A phenylalanine lay exposed on one of the target's helices, a turn away from a tyrosine, in a site that also included charged side chains and the end of the protein chain. The target was a bacterial protein annotated as a chemotaxis methyl-accepting receptor HlyB-like 4HB MCP domain-containing protein, possibly just one domain of it, and the binder was a helical minibinder of 87 residues. All structures here were computed, and every verdict rests on a prediction about the interface rather than on a measured affinity.

Target sequence: MSRCDMRKWTERRIAFVSLWISGLSFLIASGSGIWFSYKAQKLDERNFCFNYINSKLESIKTDVPDLPRLLSGCAVDPATYCGNARAAVTKIRNLVMALNDGLLESNAQFKDLDDALAAVKIYLKDTNNGNKDVLIEMGEKITSMLRAVDSVGMKKIKCLESL

Starting binder sequence: MLKKLEKLLKKIEKLVKKIEKKKGKHKKKSDKKIKALKKKIGYLKDQIEDIKDGNGDTSEEELKEIYDNASDIYKFVKKKAKKLEKQ

This is the structural model for those sequences.
């Protein structure tokens, strides 16, 4: 009689321990799942922003160094080069806007660069052919500013905070 | 091309309003992110107004660059809006 009662008592303790272990396992599994989901979401946001910013920076390195040639060409052969020069200035301004919002809200170099690009756009619109020496000098100045921005802008990407 | 660009701008504005509604009451941090998106839309609107005011001065190459930028903004905003729907 007491052996039967002790086995039932032991089985109840084993059942209680099993319920406690099952409850703990459920909490660990649920917590692990929430933690991994949170980590995956944060990683995806970081990767999306990094890919966006890197795409814009690669476009600067690939497409922008040709601006002095296009501006010089516009001064000499407007029909061939001025359309492409205007498009290049517009593309660079779009890239600067994307980088400024994503990286450095208060970076004076991005503001100065955009102001220089706006002046070039106005100069191209308001003057027939423009002065060749002025256009070349503007193009070289913009290229130098872009190189300076590229060398500084990669140190701290704050993608999760800016968007 | 210009009509396609204006249509794309309207799509972007609708998505930003959708994002704004889902986040609008809770934190000033979401207001800062929405303000940044509205600034990009404002810049794009200014480019479109320049095309309209320019009496055909805008080259096909420049118009393509504006459209490509608008497309990039649309992809960015669409991904953000889709992420908020999953939450």
């Amino acid at each position: 009689m007491s052996r039967c009662d002790m086995r039932k008592w032991t089985e109840r303790r084993i059942a209680f321990v099993s319920l406690w272990i099952s409850g703990l396992s459920f909490l660990i599994a649920s917590g692990s799942g929430i933690w991994f989901s949170y980590k995956a979401q944060k990683l995806d946001e970081r990767n999306f922003c990094f890919n966006y910013i890197n795409s814009k920076l690669e476009s600067i390195k690939t497409d922008v160094p040709d601006l002095p040639r296009l501006l010089s060409g516009c001064a000499v052969d407007p029909a061939t080069y001025c359309g492409n020069a205007r498009a290049a200035v517009t593309k660079i301004r779009n890239l600067v806007m994307a980088l400024n919002d994503g990286l450095l809200e208060s970076n004076a170099q991005f503001k100065d660069l955009d102001d220089a690009l706006a002046a070039v756009k106005i100069y191209l619109k308001d003057t027939n052919n423009g002065n060749k020496d002025v256009l070349i000098e503007m193009g070289e100045k913009i290229t130098s500013m872009l190189r300076a921005v590229d060398s500084v802008g990669m140190k701290k990407i704050k993608c999760l905070e800016s968007l | 091309m210009l009509k396609k660009l204006e249509k794309l701008l309207k799509k972007i504005e609708k998505l930003v309003k959708k994002i704004e509604k889902k986040k609008g009451k809770h934190k000033k941090k979401s207001d800062k992110k929405i303000k940044a998106l509205k600034k990009k839309i404002g810049y794009l609107k200014d480019q479109i107004e320049d095309i309209k005011d320019g009496n055909g001065d805008t080259s096909e190459e420049e118009l393509k660059e504006i459209y490509d930028n608008a497309s990039d903004i649309y992809k960015f905003v669409k991904k953000k809006a889709k992420k908020l729907e999953k939450q």

In the starting model, the binder's second and third helices faced the target. Each mutant carried one change and was compared with the reference, meaning the best design up to that point.

Changing the binder's phenylalanine 76 to lysine was predicted to be deleterious. From the third helix, the ring had packed against the target's Phe48, Tyr52 and Leu163, whereas the mutant could not be placed on the target with confidence. A flexible, charged side chain was probably a poor substitute for a flat, nonpolar one on this hydrophobic patch.

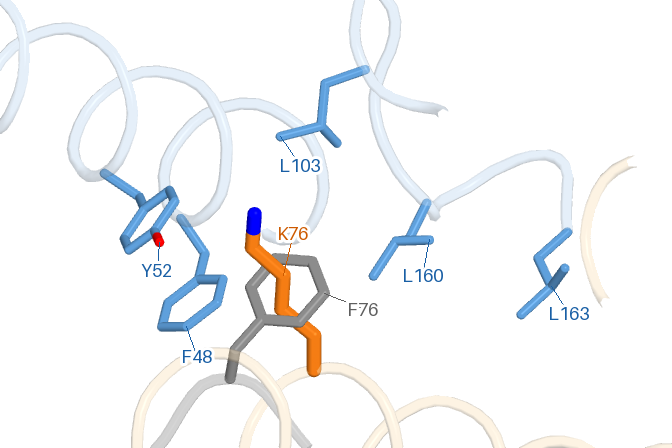
Phenylalanine 76 to lysine near the target's Phe48, Tyr52, Leu103, Leu160 and Leu163, with the old side chain gray, the new one orange and target residues blue. Here and below, any dashes link polar atoms that lie close in one sampled model; the text follows the consensus of the predictions, so the two can differ.

Glutamate 62 to phenylalanine, also in the binder's third helix, was predicted to destabilize the complex severely. The glutamate had packed on the target's Ala87 and Thr90, hydrogen bonded to Thr90 and formed a salt bridge with Lys121. No reliable binding mode emerged for the mutant, plausibly because a phenyl ring can supply neither polar interaction.

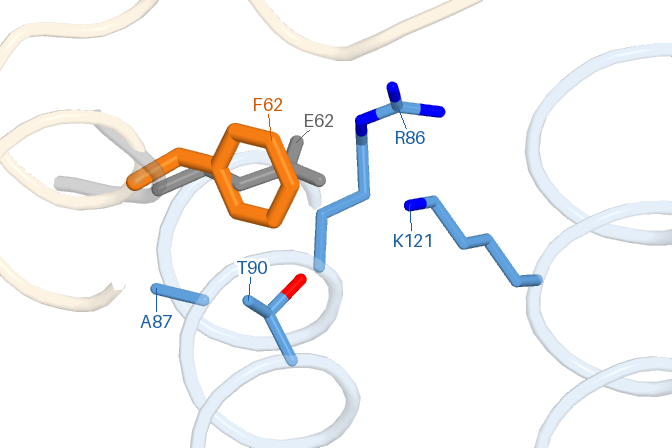
Glutamate 62 to phenylalanine, overlaid on the reference pose beside the target's Arg86, Ala87, Thr90 and Lys121.

One position earlier in the binder, glutamate 61 to leucine was predicted to be neutral. The glutamate had only grazed the target's Gly83, Asn84 and Ala87, and leucine likewise grazed Asn84 and Ala87. Elsewhere, the binder's Lys83 stopped packing on the target's Glu45. Position 61 seemed too peripheral for its chemistry to matter much, and the reference stayed as it was.

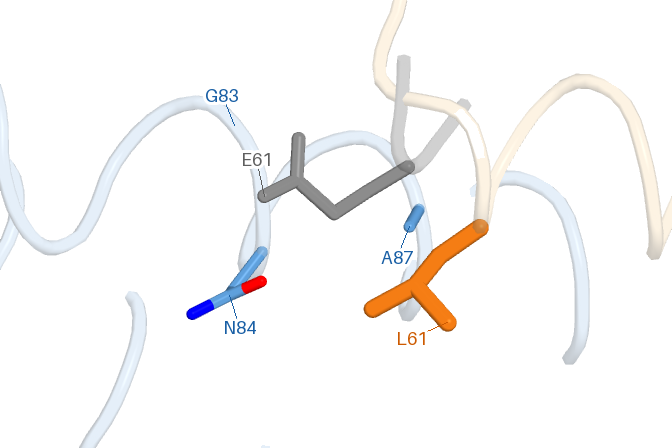
Glutamate 61 to leucine beside the target's Gly83, Asn84 and Ala87.

Predicted affinity decreased when the binder's glutamate 65 was changed to proline. The glutamate had rested against the target's Lys91, and the mutant's placement was uncertain. Proline removed a negative charge near that lysine and, having no backbone amide hydrogen, may also have disturbed the third helix.

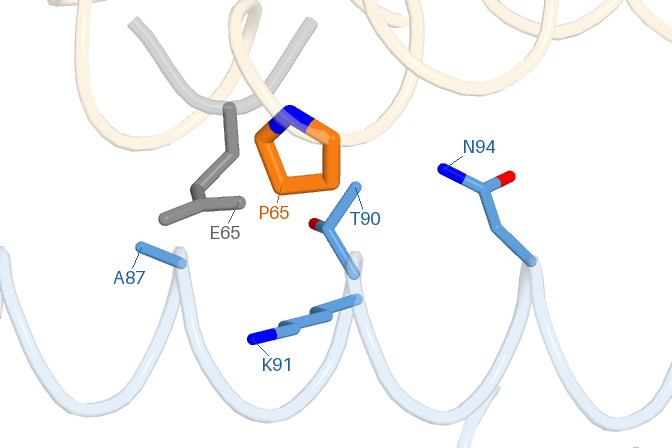
Glutamate 65 to proline near the target's Ala87, Thr90, Lys91 and Asn94.

The mutant with glutamate 65 changed to lysine was predicted to bind much worse, and it too lacked a dependable model of the complex. Lysine is comfortable in helices, so backbone strain was an unlikely cause. Charge offered an explanation for both mutants: proline removed the acid facing the target's Lys91, while lysine went further and put a like charge there.

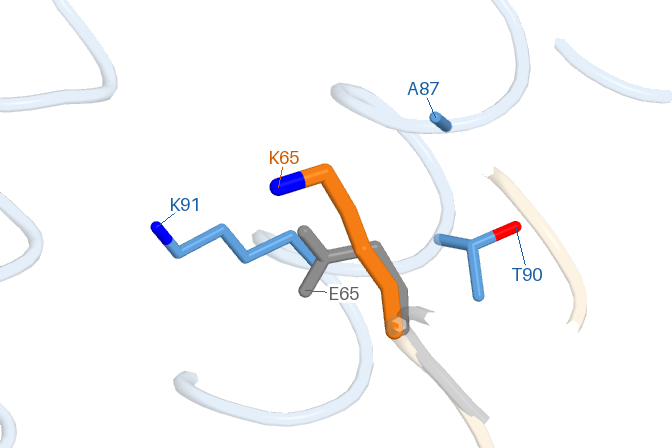
Glutamate 65 to lysine, superimposed on the reference pose with the target's Ala87, Thr90 and Lys91.

Lysine 79 to arginine, farther along the binder's third helix, was predicted to be beneficial. The lysine had packed on the target's Phe48. Arginine kept that contact while adding a salt bridge to the target's Asp44 and a hydrogen bond to its backbone. The broad guanidinium group, which donates hydrogen bonds in several directions, probably suited this meeting of aromatic and acidic residues. The mutant became the reference.

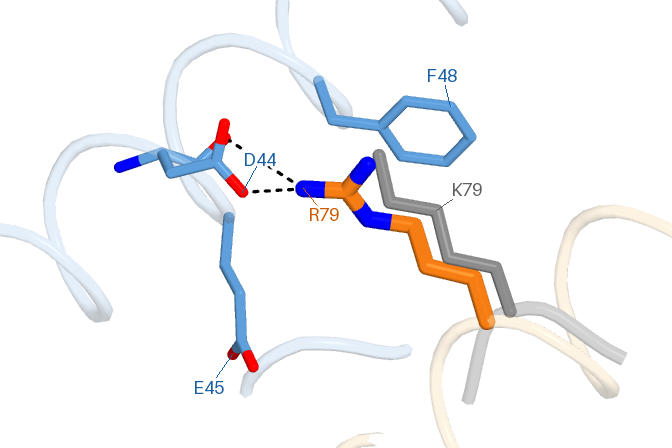
Lysine 79 to arginine beside the target's Asp44, Glu45 and Phe48.

Shortening the binder's glutamate 62 to aspartate caused a large decrease in predicted affinity. Where glutamate had engaged the target's Ala87, Thr90 and Lys121, the mutant gave no trustworthy arrangement. Since the charge was unchanged, reach may have mattered: a carboxylate held one methylene closer to the backbone could fall short of its partners.

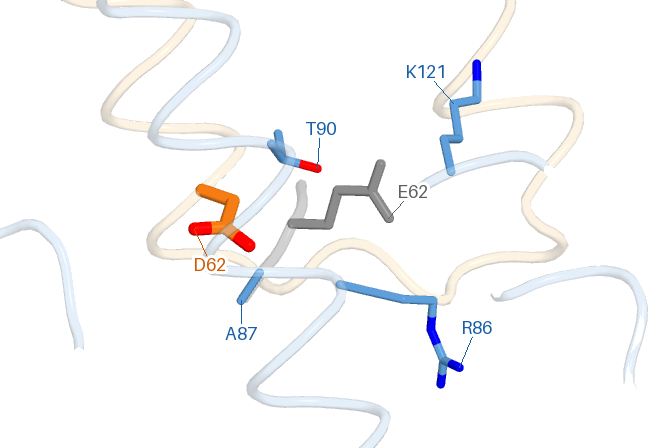
Glutamate 62 to aspartate near the target's Arg86, Ala87, Thr90 and Lys121.

Glutamate 62 to arginine was predicted to be strongly deleterious, again without a convincing docked structure. Arginine had ample length, but it would bring a positive charge toward the target's Lys121, the glutamate's salt bridge partner, and the nearby Arg86. Together, the substitutions at this binder position suggested a need for both negative charge and sufficient reach.

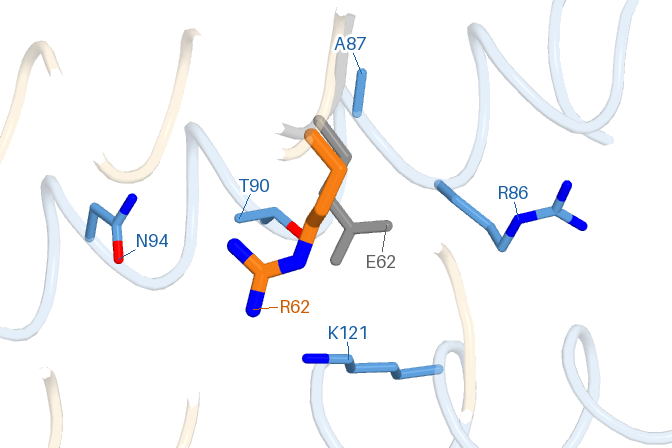
Glutamate 62 to arginine, laid over the reference pose among the target's Arg86, Ala87, Thr90, Asn94 and Lys121.

With the binder's phenylalanine 76 changed to asparagine, the design was predicted to bind worse. The reference's ring had packed on the target's Phe48, but asparagine merely brushed Phe48 and Tyr52. The binder's Lys83 also lost a salt bridge to the target's Asp44, although binder Tyr43 gained a hydrogen bond to target Arg93 and binder Asp50 a salt bridge to target Lys125. As with lysine, a polar side chain apparently could not replace the ring's packing.

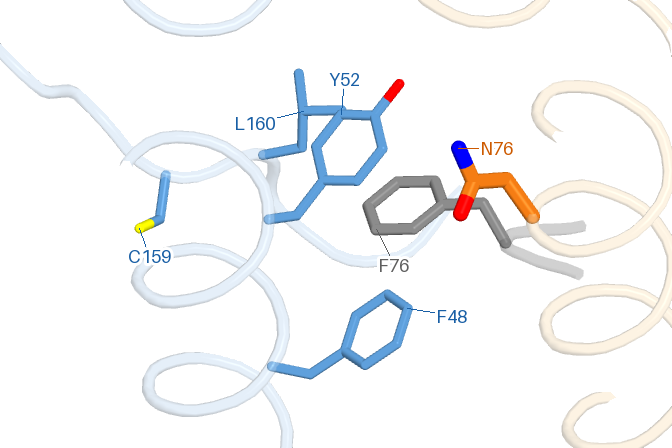
Phenylalanine 76 to asparagine near the target's Phe48, Tyr52, Cys159 and Leu160.

Serine 59 to proline, in the loop leading into the binder's third helix, was predicted to stabilize the complex. Serine had packed on the target's Gly83, and proline extended that packing to Arg86. The binder's Glu62 gained a salt bridge with the same arginine, while its Lys83 lost the one with target Asp44. Proline may have stiffened the loop and helped present Glu62 to its partners. This change was carried forward alongside Arg79.

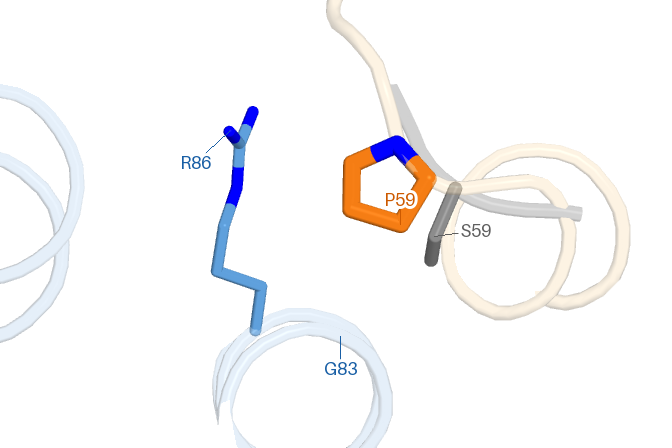
Serine 59 to proline beside the target's Gly83 and Arg86.

Predicted affinity increased with lysine 40 to arginine, in the binder's second helix. In the reference, the lysine made only glancing contact with the target's Met97, Ala98, Asp101 and Leu160. Arginine hydrogen bonded to the target's Tyr52 and packed on Ala98, and the salt bridge between binder Lys83 and target Asp44 returned. Its longer reach probably made it easier to touch both target helices at once. This mutant took over as the reference.

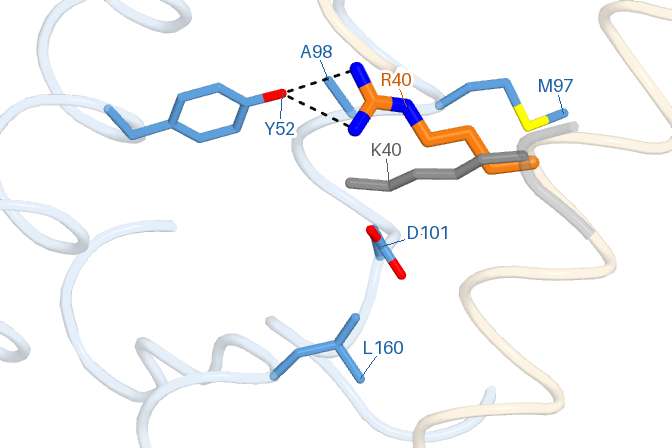
Lysine 40 to arginine among the target's Tyr52, Met97, Ala98, Asp101 and Leu160.

A turn along the same binder helix, tyrosine 43 to histidine left predicted affinity essentially unchanged. Both rings packed on the target's Arg93 and Met97, but tyrosine hydrogen bonded to Arg93 and histidine to Asn94. Elsewhere, binder Lys23 gained a hydrogen bond to the backbone of target Leu163, and binder Phe76 lost its packing on target Leu160. Either polar ring appeared adequate, and tyrosine was retained.

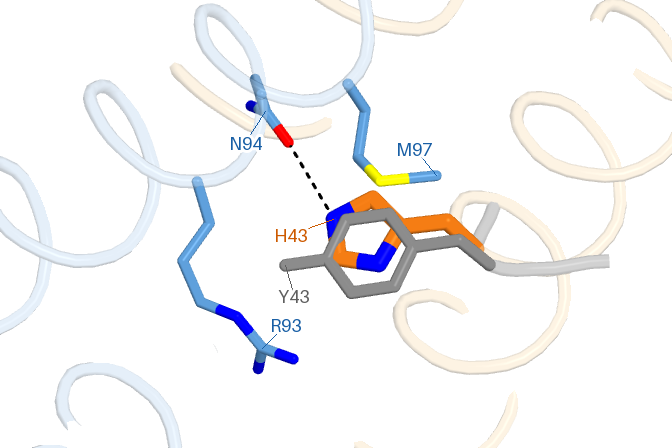
Tyrosine 43 to histidine beside the target's Arg93, Asn94 and Met97.

Changing the binder's glutamine 47 to glutamate was predicted to be neutral. This second-helix residue traded a hydrogen bond with the target's Asn94 for a salt bridge with Lys121. Binder Asp50 also paired with target Lys125, while the backbone of binder Glu65 lost a hydrogen bond to Asn94. The gains and losses may have cancelled, a reminder that new salt bridges need not improve a design. Glutamine stayed.

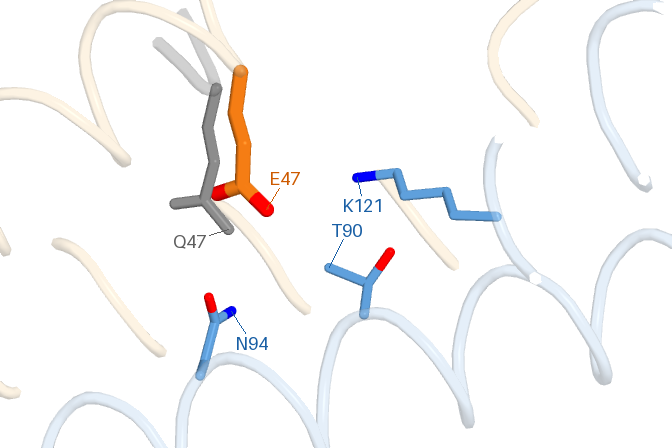
Glutamine 47 to glutamate near the target's Thr90, Asn94 and Lys121.

Arginine 40 to histidine in the binder was predicted to destabilize the complex. Histidine packed on the target's Met97 and Ala98 but lacked arginine's hydrogen bond to Tyr52. Other contacts shifted too: the binder's Glu65 and Ile66 settled against target Thr90, Glu65 lost its contacts with target Ala87 and Asn94, and binder Tyr43 stopped packing on target Arg93. The shorter side chain probably could not span the gap to Tyr52, and arginine was kept.

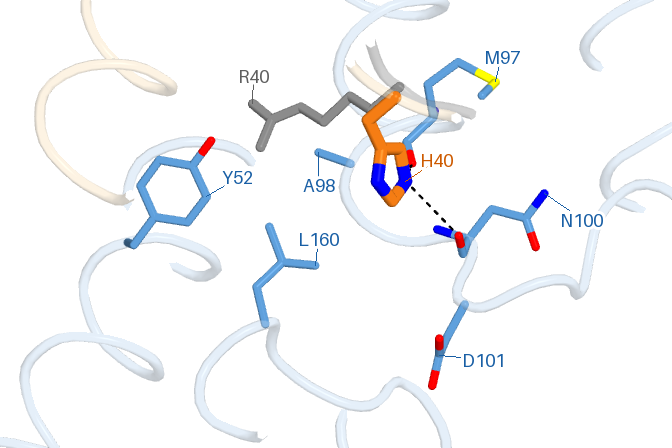
Arginine 40 to histidine among the target's Tyr52, Met97, Ala98, Asn100, Asp101 and Leu160.

Near the end of the binder's third helix, lysine 83 to methionine was predicted to bind about as well as the reference. Salt bridges to the target's Asp44 and Glu45 gave way to packing on Phe48 and a hydrogen bond from the binder's backbone to Gln41, while packing on Glu45 persisted. Binder Lys23 also bonded to the backbone of target Leu163. Nonpolar contact seemed to compensate for the lost ion pairs, but the change was not adopted.

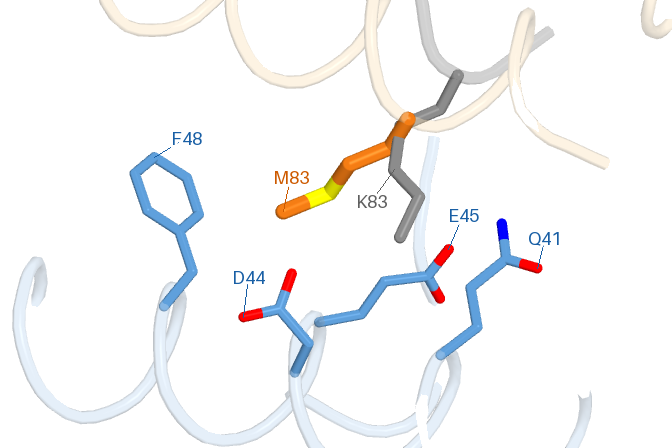
Lysine 83 to methionine beside the target's Gln41, Asp44, Glu45 and Phe48.

Trimming the binder's isoleucine 66 to valine made no appreciable difference to predicted affinity. From the third helix, isoleucine had only skimmed the target's Thr90 and Asn94. Valine still skimmed Thr90, and the neighboring binder Glu65 now packed on it. The missing methyl group had presumably contributed little, and the reference was unchanged.

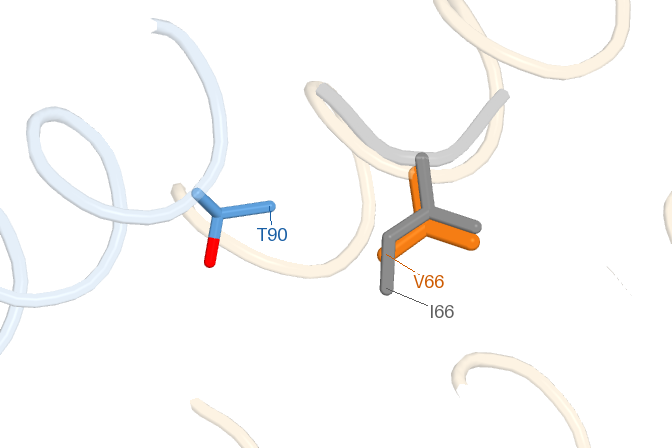
Isoleucine 66 to valine next to the target's Thr90.

Alanine 36 to histidine, in the binder's second helix, was predicted to be neutral. Alanine had hardly reached the target's Asp101, whereas histidine packed on both Asp101 and Gly102 in a target loop. There was room for a larger side chain, but the contacts did not explain why filling it brought no gain. Alanine remained.

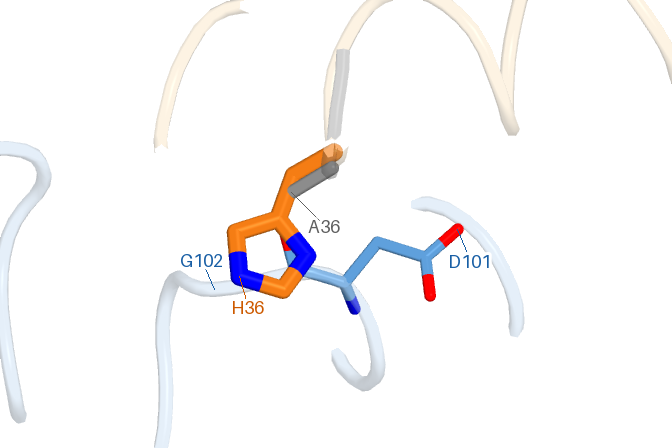
Alanine 36 to histidine beside the target's Asp101 and Gly102.

Reversing a charge in the binder's second helix, lysine 33 to aspartate, was predicted to be beneficial. Lysine had packed on the target's Leu160. Aspartate kept that contact, added packing on Leu163, and hydrogen bonded to both the side chain and the backbone of Ser162. Elsewhere, the binder's Arg79 and Lys80 gained salt bridges to target Glu45, although binder Arg40 came close to the like charge of target Lys56. A short hydrogen bond acceptor may have helped hold the target's C-terminal tail in place. This mutant became the reference.

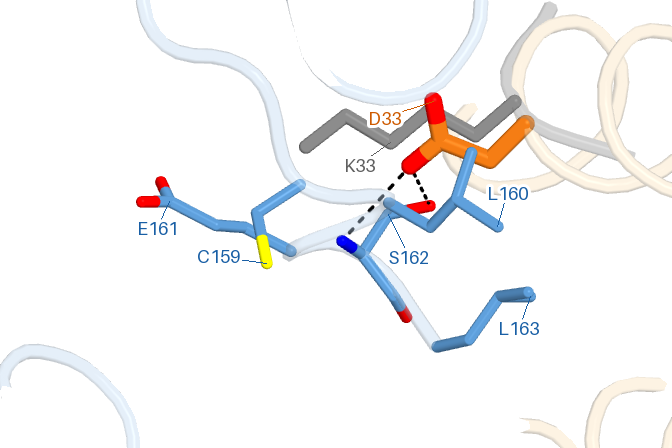
Lysine 33 to aspartate beside the target's Cys159, Leu160, Glu161, Ser162 and Leu163.

The best design overall combined lysine 79 to arginine, serine 59 to proline, lysine 40 to arginine and lysine 33 to aspartate. It was predicted to bind far better than the starting design, and its interface was modelled with confidence.

Final binder sequence: MLKKLEKLLKKIEKLVKKIEKKKGKHKKKSDKDIKALKKRIGYLKDQIEDIKDGNGDTPEEELKEIYDNASDIYKFVKRKAKKLEKQ

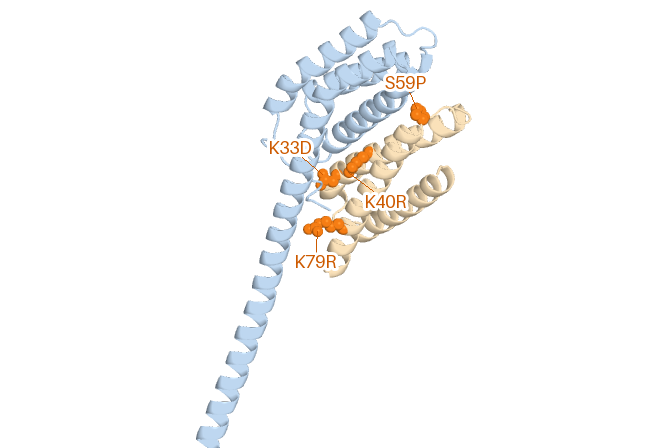
The final complex, with the target pale blue, the binder pale orange and the side chains that differ from the start shown as orange spheres.

The predictions favored a binder that joined an aromatic contact to well-placed charges. Phenylalanine at binder position 76 covered the target's Phe48, Tyr52, Leu103 and Leu160 in the final model. Around it, arginine was preferred at binder position 79, against the target's Phe48, Asp44 and Glu45, and at position 40, reaching the target's Tyr52 and Ala98. Toward the other end of the site, the models favored glutamate at binder position 62 for the target's Arg86, Thr90 and Lys121, glutamate at 65 beside the target's Lys91, and proline in the loop at 59. Aspartate at binder position 33 suited the target's tail around Ser162.

Binder positions 36, 43, 47, 61, 66 and 83 each tolerated the one alternative tried, with no predicted gain. The changes to avoid, according to the predictions, were lysine or asparagine in place of the ring at 76, histidine at 40, proline or a positive charge at 65, and every tested replacement of glutamate at 62, even the closely related aspartate.